The target is lactoylglutathione lyase from Bacillota, an enzyme of methylglyoxal detoxification.

Target sequence: MKLNWVTIRVGDLEKSLFFYTQLLKLEIAARFLSGEREIVMLGSADEAKIELIYEAGKSVETPGKGVTIGLEADDLDALVHLLKENDLALTGPISPNPKLRFFFVKDPDGYSVQLAEHKE

Starting binder, a helical minibinder of 63 residues: QKAERDIRDFLRMALAKMRRLLREGRFSRADKRFFRNVIKRIHSDDPRFARLLREMRAVLRAV

The two are predicted to dock like this:
Amino acid sequence: MKLNWVTIRVGDLEKSLFFYTQLLKLEIAARFLSGEREIVMLGSADEAKIELIYEAGKSVETPGKGVTIGLEADDLDALVHLLKENDLALTGPISPNPKLRFFFVKDPDGYSVQLAEHKE
Amino acid sequence: QKAERDIRDFLRMALAKMRRLLREGRFSRADKRFFRNVIKRIHSDDPRFARLLREMRAVLRAV
Repeated sequence: MKLNWVTIRVGDLEKSLFFYTQLLKLEIAARFLSGEREIVMLGSADEAKIELIYEAGKSVETPGKGVTIGLEADDLDALVHLLKENDLALTGPISPNPKLRFFFVKDPDGYSVQLAEHKE
Repeated sequence: QKAERDIRDFLRMALAKMRRLLREGRFSRADKRFFRNVIKRIHSDDPRFARLLREMRAVLRAV
């Protein structure tokens, strides 16, 4: 068994792509149409993906209650500064031990994202 | 290459949406703020995106 992807429905594909690819620097692994749906797979080769599904005229009403997407940041302080410059509210810093620090942020649809940095 | 193509494709999609919102009279204050942030994030001296960014700024001036 291998984790392939997690799927989230998105209400505004441009806002989601800006957040995940331009701010968070995730790669676009694939983008295609499937009927009325526009699908984008985010992540590096050989890693699990975030699958974005957009369908015109569909709203996002219950954005993943109880789910958090955990992502590793190369430079968490720089990322937090960039997110604040883009009018995003963050919760943190939280450090449960000396080797781990993270913040929480909401994506454009309200999905919870945890931005973590591990230290030696 | 792939990263440049991905940025260019995103900017083309953003510009198309901006033009549609303007044409339909649905360009909100939140939309203005969002597309300003897009331009600010991508804005550079990089000539690869200069024309797209210039066109996006032109739409914002018309709002």

The site centres on the target helix running from Leu13 to Leu23, where hydrophobic Leu17 and Phe18 lie among Glu14, Lys15 and Gln22. Around it are the loop from Lys25 to Ile28, Arg31 on a strand, and Leu82 and Asn86 on another helix. All structures here are predicted, and every effect on binding is computed from them, not measured. Each design is made from, and compared with, the best one so far, called the incumbent.

## Design 1: Phe10Val

Q: Phe10, in the binder's first helix, rests against target Glu14, Leu17, Phe18 and Gln22. What does Phe10Val do?

A: Predicted affinity is lower, and the starting design remains the incumbent. The variant cannot be placed reliably on the target. Valine is probably too small to cover the surface that the ring spans.

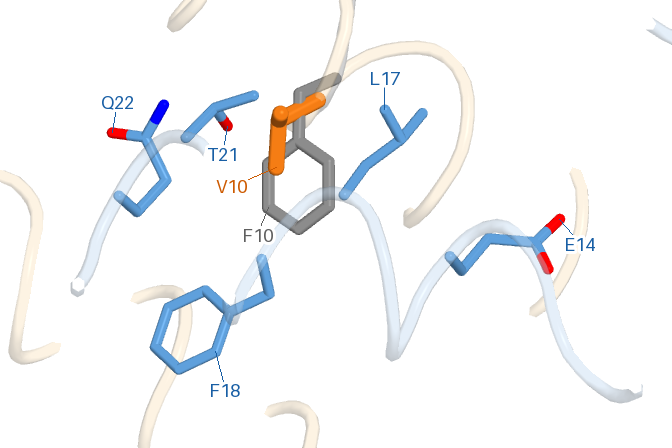
Phe10Val, with the old side chain in gray, the new one in orange, and target Glu14, Leu17, Phe18, Thr21 and Gln22 in blue. Here and below, any dashes link polar atoms that lie close in one sampled model; a bond that most other predictions lack is treated as absent in the text.

## Design 2: Asp31Tyr

Q: Asp31, in the binder's second helix, only grazes target Lys15. How does Asp31Tyr fare?

A: It has lower predicted affinity and is set aside. No dependable binding mode emerges. Losing a negative charge near the lysine may matter, as may the added bulk.

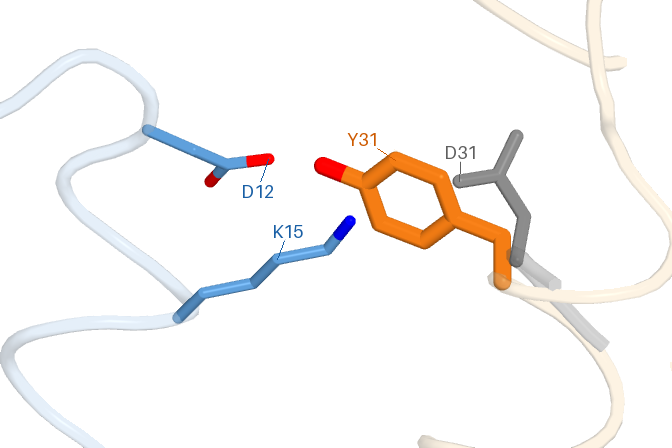
Asp31Tyr laid onto the incumbent's pose, with target Asp12 and Lys15.

## Design 3: Arg33His

Q: Binder Arg33, in the second helix, makes marginal contact with target Asp87. What follows from Arg33His?

A: Predicted affinity is about the same, so the incumbent stays. Histidine also just brushes Asp87, suggesting that this position contributes little. Elsewhere, binder Lys2 gains a salt bridge to target Glu27, with no evident net benefit.

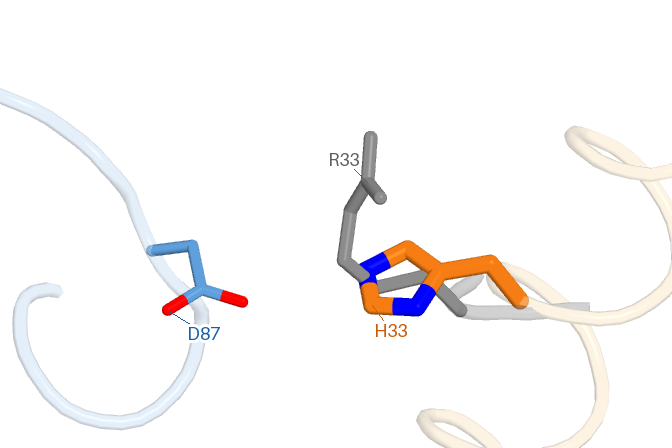
Arg33His beside target Asp87.

## Design 4: Asp31Asn

Q: Asp31Asn removes the charge from the binder residue that skims target Lys15, while keeping its size. What is the effect?

A: The mutation lowers predicted affinity and is dropped. The modelled complex is uncertain. Since asparagine and tyrosine both fall short, the charge seems to count despite the scant direct contact.

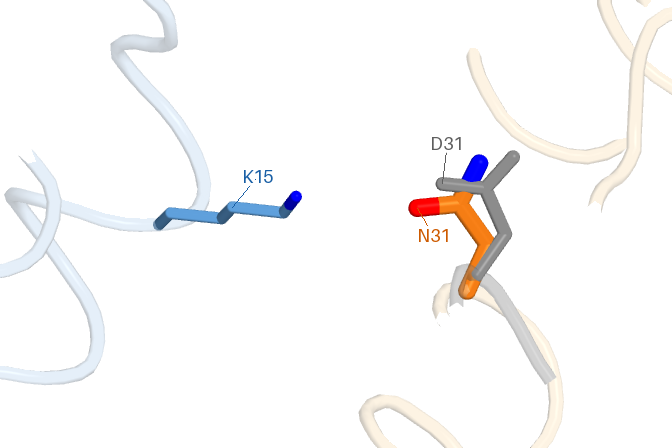
Asp31Asn superimposed on the incumbent's pose, near target Lys15.

## Design 5: Phe34Trp

Q: Phe34, in the binder's second helix, lies against target Lys15 and Phe18. What happens with Phe34Trp?

A: Predicted affinity comes out lower, and phenylalanine stays. With no trustworthy placement, the new contacts are unknown. Tryptophan is still aromatic, but its larger double ring may not fit here.

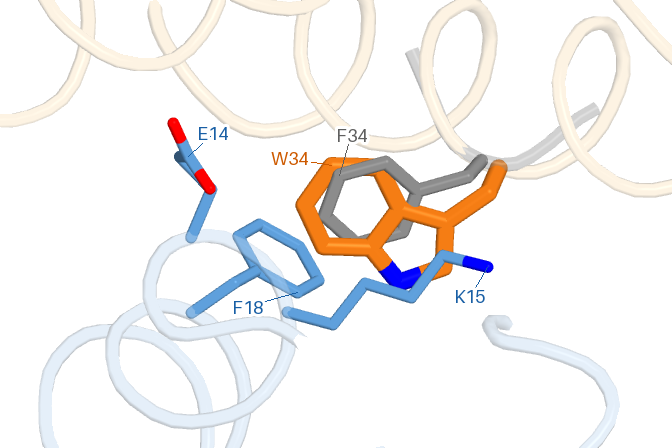
Phe34Trp with target Glu14, Lys15 and Phe18.

## Design 6: Lys2Met

Q: Lys2, early in the binder's first helix, hydrogen-bonds to the backbone of target Ile28. How does Lys2Met compare?

A: Its predicted affinity is lower, so lysine is retained. The binder's position on the target becomes doubtful. Methionine has similar length but no charge or side-chain hydrogen-bond donor, which may leave it poorly matched to this target loop.

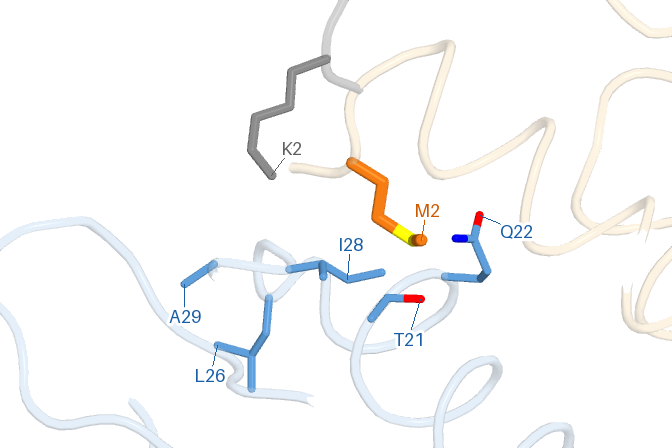
Lys2Met laid onto the incumbent's pose, with target Thr21, Gln22, Leu26, Ile28 and Ala29.

## Design 7: Val38Leu

Q: Binder Val38, in the second helix, sits against target Phe18. What comes of Val38Leu?

A: Lower predicted affinity leaves the incumbent in place. No convincing complex is modelled. Leucine is also hydrophobic but reaches farther, and the space beside Phe18 may be too tight for it.

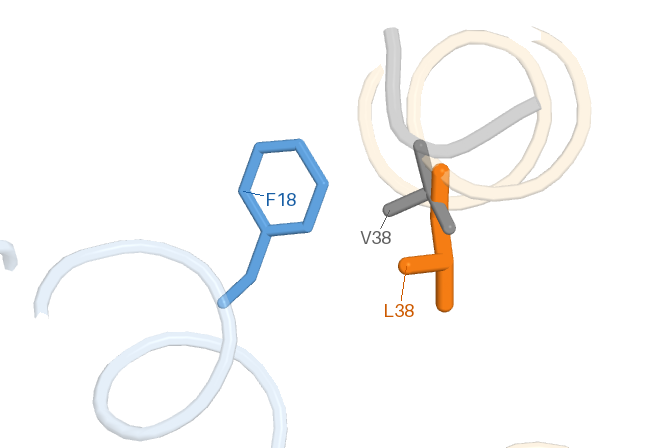
Val38Leu next to target Phe18.

## Design 8: Arg41His

Q: Arg41, in the binder's second helix, contacts target Phe18, Leu23 and Leu82, hydrogen-bonds to the Gln22 backbone, and lies near positively charged Lys25. What does Arg41His do?

A: Predicted affinity is higher, and this design becomes the incumbent. Histidine keeps the packing and the hydrogen bond. Being mostly neutral, it probably helps by relieving repulsion from Lys25. Contacts also shift elsewhere: binder Met13 reaches target Arg31, binder Phe34 gains target Glu14 as binder Phe10 loses it, and binder Asp31 comes near the like charge of target Asp12.

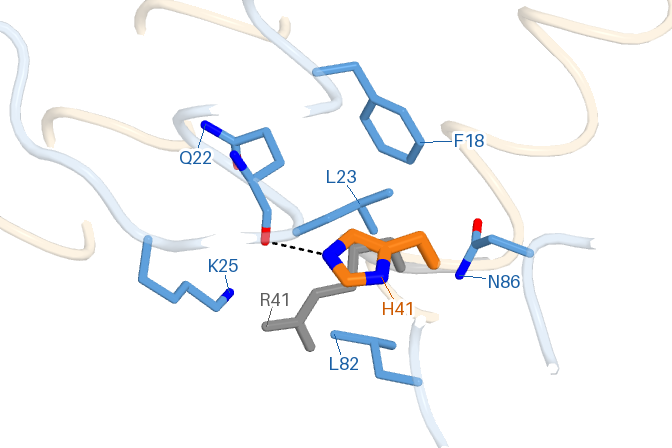
Arg41His among target Phe18, Gln22, Leu23, Lys25, Leu82 and Asn86.

## Design 9: Ile7Thr

Q: Ile7, in the binder's first helix, hardly reaches target Gln22. How does Ile7Thr fare?

A: It gives much higher predicted affinity, and Thr7 joins His41 in the incumbent. Threonine both nestles against Gln22 and hydrogen-bonds to it, so a small polar side chain appears to suit this amide better than a hydrocarbon does. Nearby, binder Lys2 gains a salt bridge to target Glu27, and binder Asp6 settles against target Ile28 with a hydrogen bond to its backbone, both of which may contribute. Binder Met13 loses contact with target Glu14.

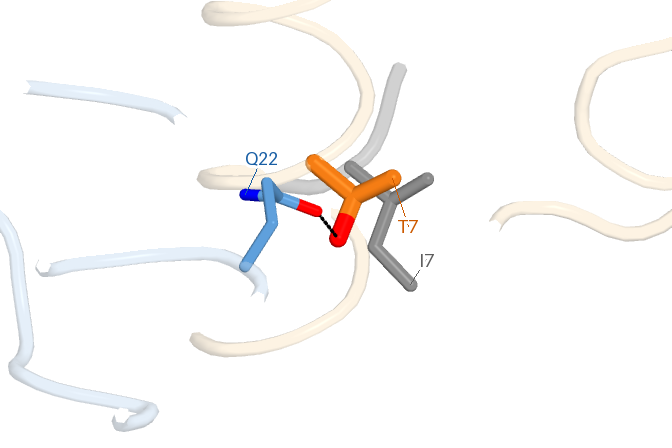
Ile7Thr beside target Gln22.

## Design 10: Ala14Leu

Q: Binder Ala14, in the first helix, has only glancing contact with target Glu14. What is the result of Ala14Leu?

A: Predicted affinity is far lower, and alanine stays. Leucine now presses on Glu14, as does binder Met13. Added contacts alone do not explain the loss, though crowding a charged group with hydrocarbon may be costly.

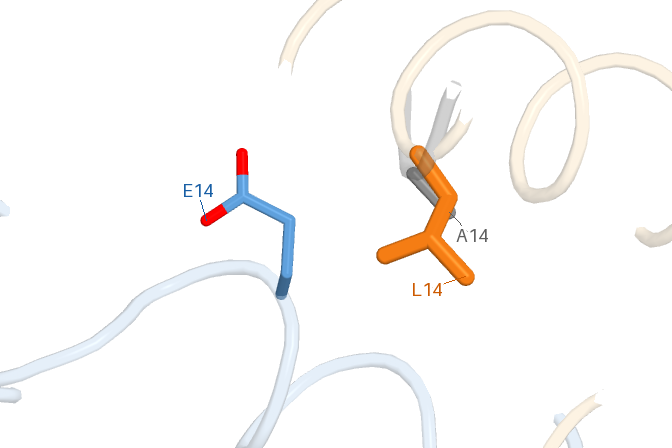
Ala14Leu with target Glu14.

## Design 11: Val38Phe

Q: Val38Phe puts a ring where the binder's valine meets target Phe18. How does it compare?

A: This design has much lower predicted affinity and is discarded. It finds no reliable position on the target. Together with the leucine result, this suggests little room for anything larger than valine.

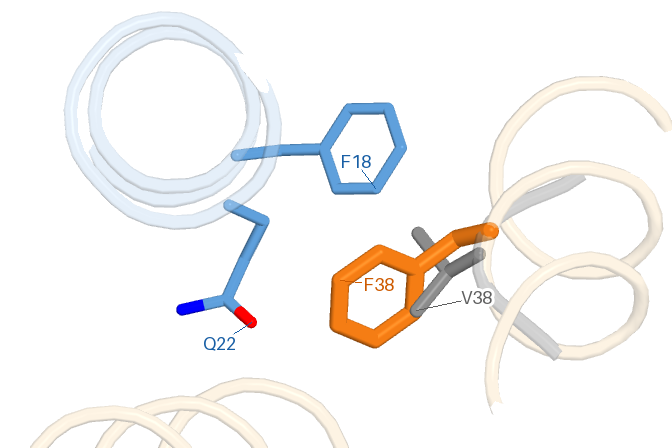
Val38Phe overlaid on the incumbent's pose, with target Phe18 and Gln22.

## Design 12: Phe10Ile

Q: In the incumbent, binder Phe10 touches target Glu14, Leu17, Phe18 and Gln22. What does Phe10Ile change?

A: Predicted affinity is far lower, so the ring is kept. Isoleucine holds on to Leu17 and Gln22 but loses Glu14 and Phe18, and the missing aromatic contact is a likely cause. Binder Lys2 trades target Glu27 for a hydrogen bond to the Ile28 backbone, while binder Asp6 loses its own bond there. A new salt bridge from binder Asp31 to target Lys15 and packing of binder Arg33 against target Asp87 do not compensate.

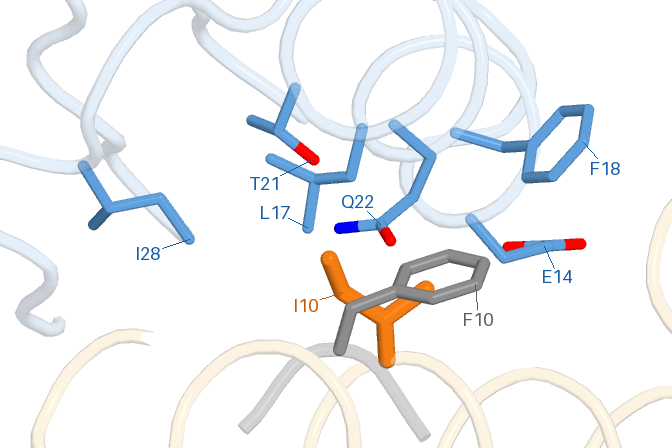
Phe10Ile with target Glu14, Leu17, Phe18, Thr21, Gln22 and Ile28.

## Design 13: Phe10Ala

Q: Phe10Ala puts a methyl group in place of the binder ring that spans target Glu14, Leu17, Phe18 and Gln22. What happens?

A: The result is much lower predicted affinity, and the incumbent stands. No credible bound arrangement appears. As with valine and isoleucine, the side chain probably cannot bridge Leu17 and Phe18.

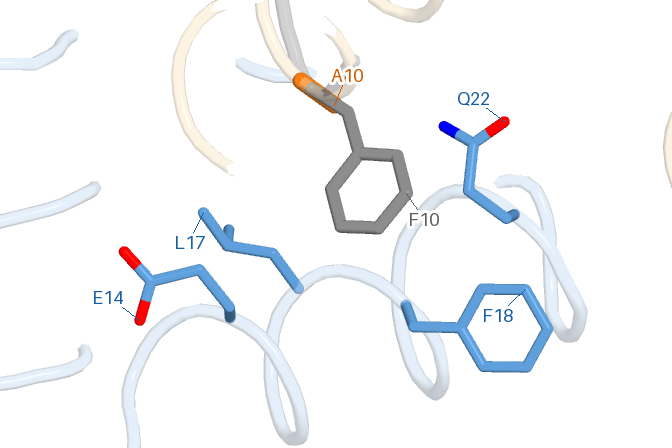
Phe10Ala laid onto the incumbent's pose, with target Glu14, Leu17, Phe18 and Gln22.

## Design 14: Phe34Leu

Q: Binder Phe34 now contacts target Glu14, Lys15 and Phe18. What follows from Phe34Leu?

A: Predicted affinity ends up far lower, and the mutation is not kept. The complex is too uncertain to show contacts. Leucine is hydrophobic, but it may lack the flat face needed against Phe18 and the carbon stems of the charged residues.

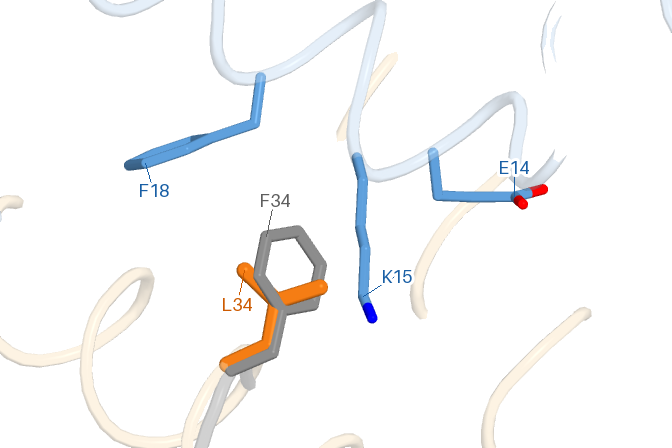
Phe34Leu superimposed on the incumbent's pose, with target Glu14, Lys15 and Phe18.

## Design 15: Phe34Ala

Q: How does Phe34Ala fare at the same binder position, where the ring meets target Glu14, Lys15 and Phe18?

A: Much lower predicted affinity rules it out, and again the placement is unreliable. Alanine presumably leaves a gap. With tryptophan and leucine also disfavored, both the size and the shape of phenylalanine seem to matter.

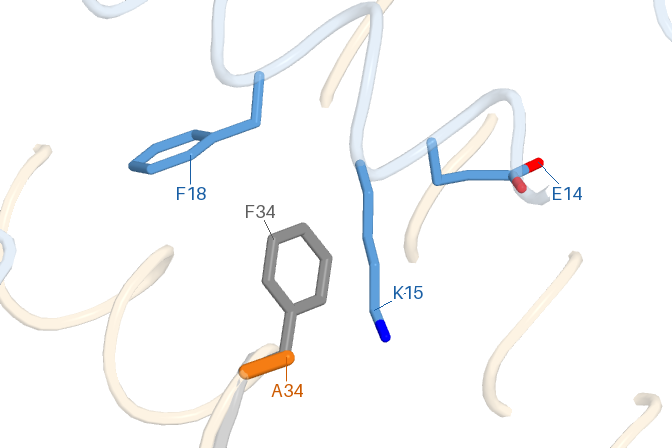
Phe34Ala overlaid on the incumbent's pose, with target Glu14, Lys15 and Phe18.

## Design 16: Asp6Thr

Q: Asp6, in the binder's first helix, leans on target Ile28 and hydrogen-bonds to its backbone. What does Asp6Thr do?

A: Predicted affinity is higher, making this the incumbent. Threonine keeps both interactions and adds packing against target Thr21 and Glu27. Its methyl group, and the removal of a negative charge near Glu27, may explain the gain. The salt bridge from binder Lys2 to Glu27 disappears, as does the contact of binder Phe10 with target Glu14.

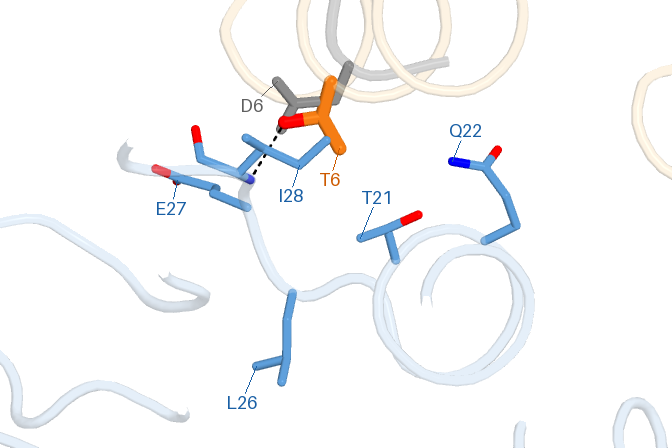
Asp6Thr with target Thr21, Gln22, Leu26, Glu27 and Ile28.

## The overall best design

The best design carries Asp6Thr + Ile7Thr + Arg41His. Its predicted affinity is far higher than that of the start, and its interface is modelled with confidence.

Final sequence: QKAERTTRDFLRMALAKMRRLLREGRFSRADKRFFRNVIKHIHSDDPRFARLLREMRAVLRAV

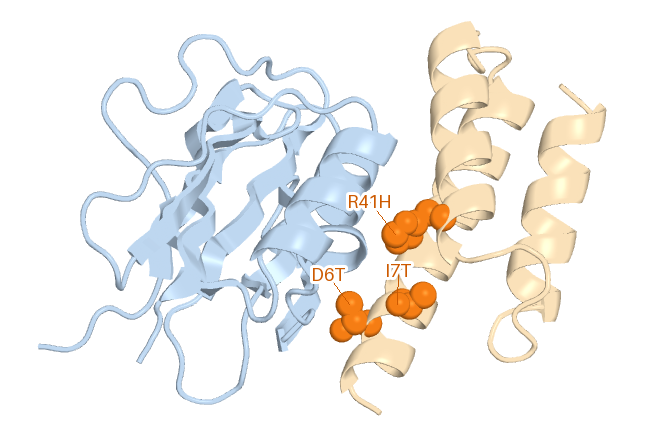
The whole final complex, with the target in pale blue, the binder in pale orange and the side chains that differ from the start as orange spheres.

## What this target wants from a binder

The predictions favor a closely fitted hydrophobic core around target Leu17 and Phe18, with phenylalanine at binder positions 10 and 34 and compact valine at 38. Binder Met13 adds packing on Leu17, while binder Lys17 and Asn37 make polar links to target Glu14 and Asn86, though none of these three is varied here.

Around the core, they favor neutral side chains that both pack and hydrogen-bond: binder Thr6 to the backbone of target Ile28, Thr7 to target Gln22, and His41 to the Gln22 backbone.

On the binder, the predictions argue against smaller aliphatic residues at 10 or 34, tryptophan at 34, added bulk at 14 or 38, and removing the charge of Lys2 or Asp31. They also suggest avoiding a positive charge at 41, next to target Lys25, and a negative one at 6, next to target Glu27.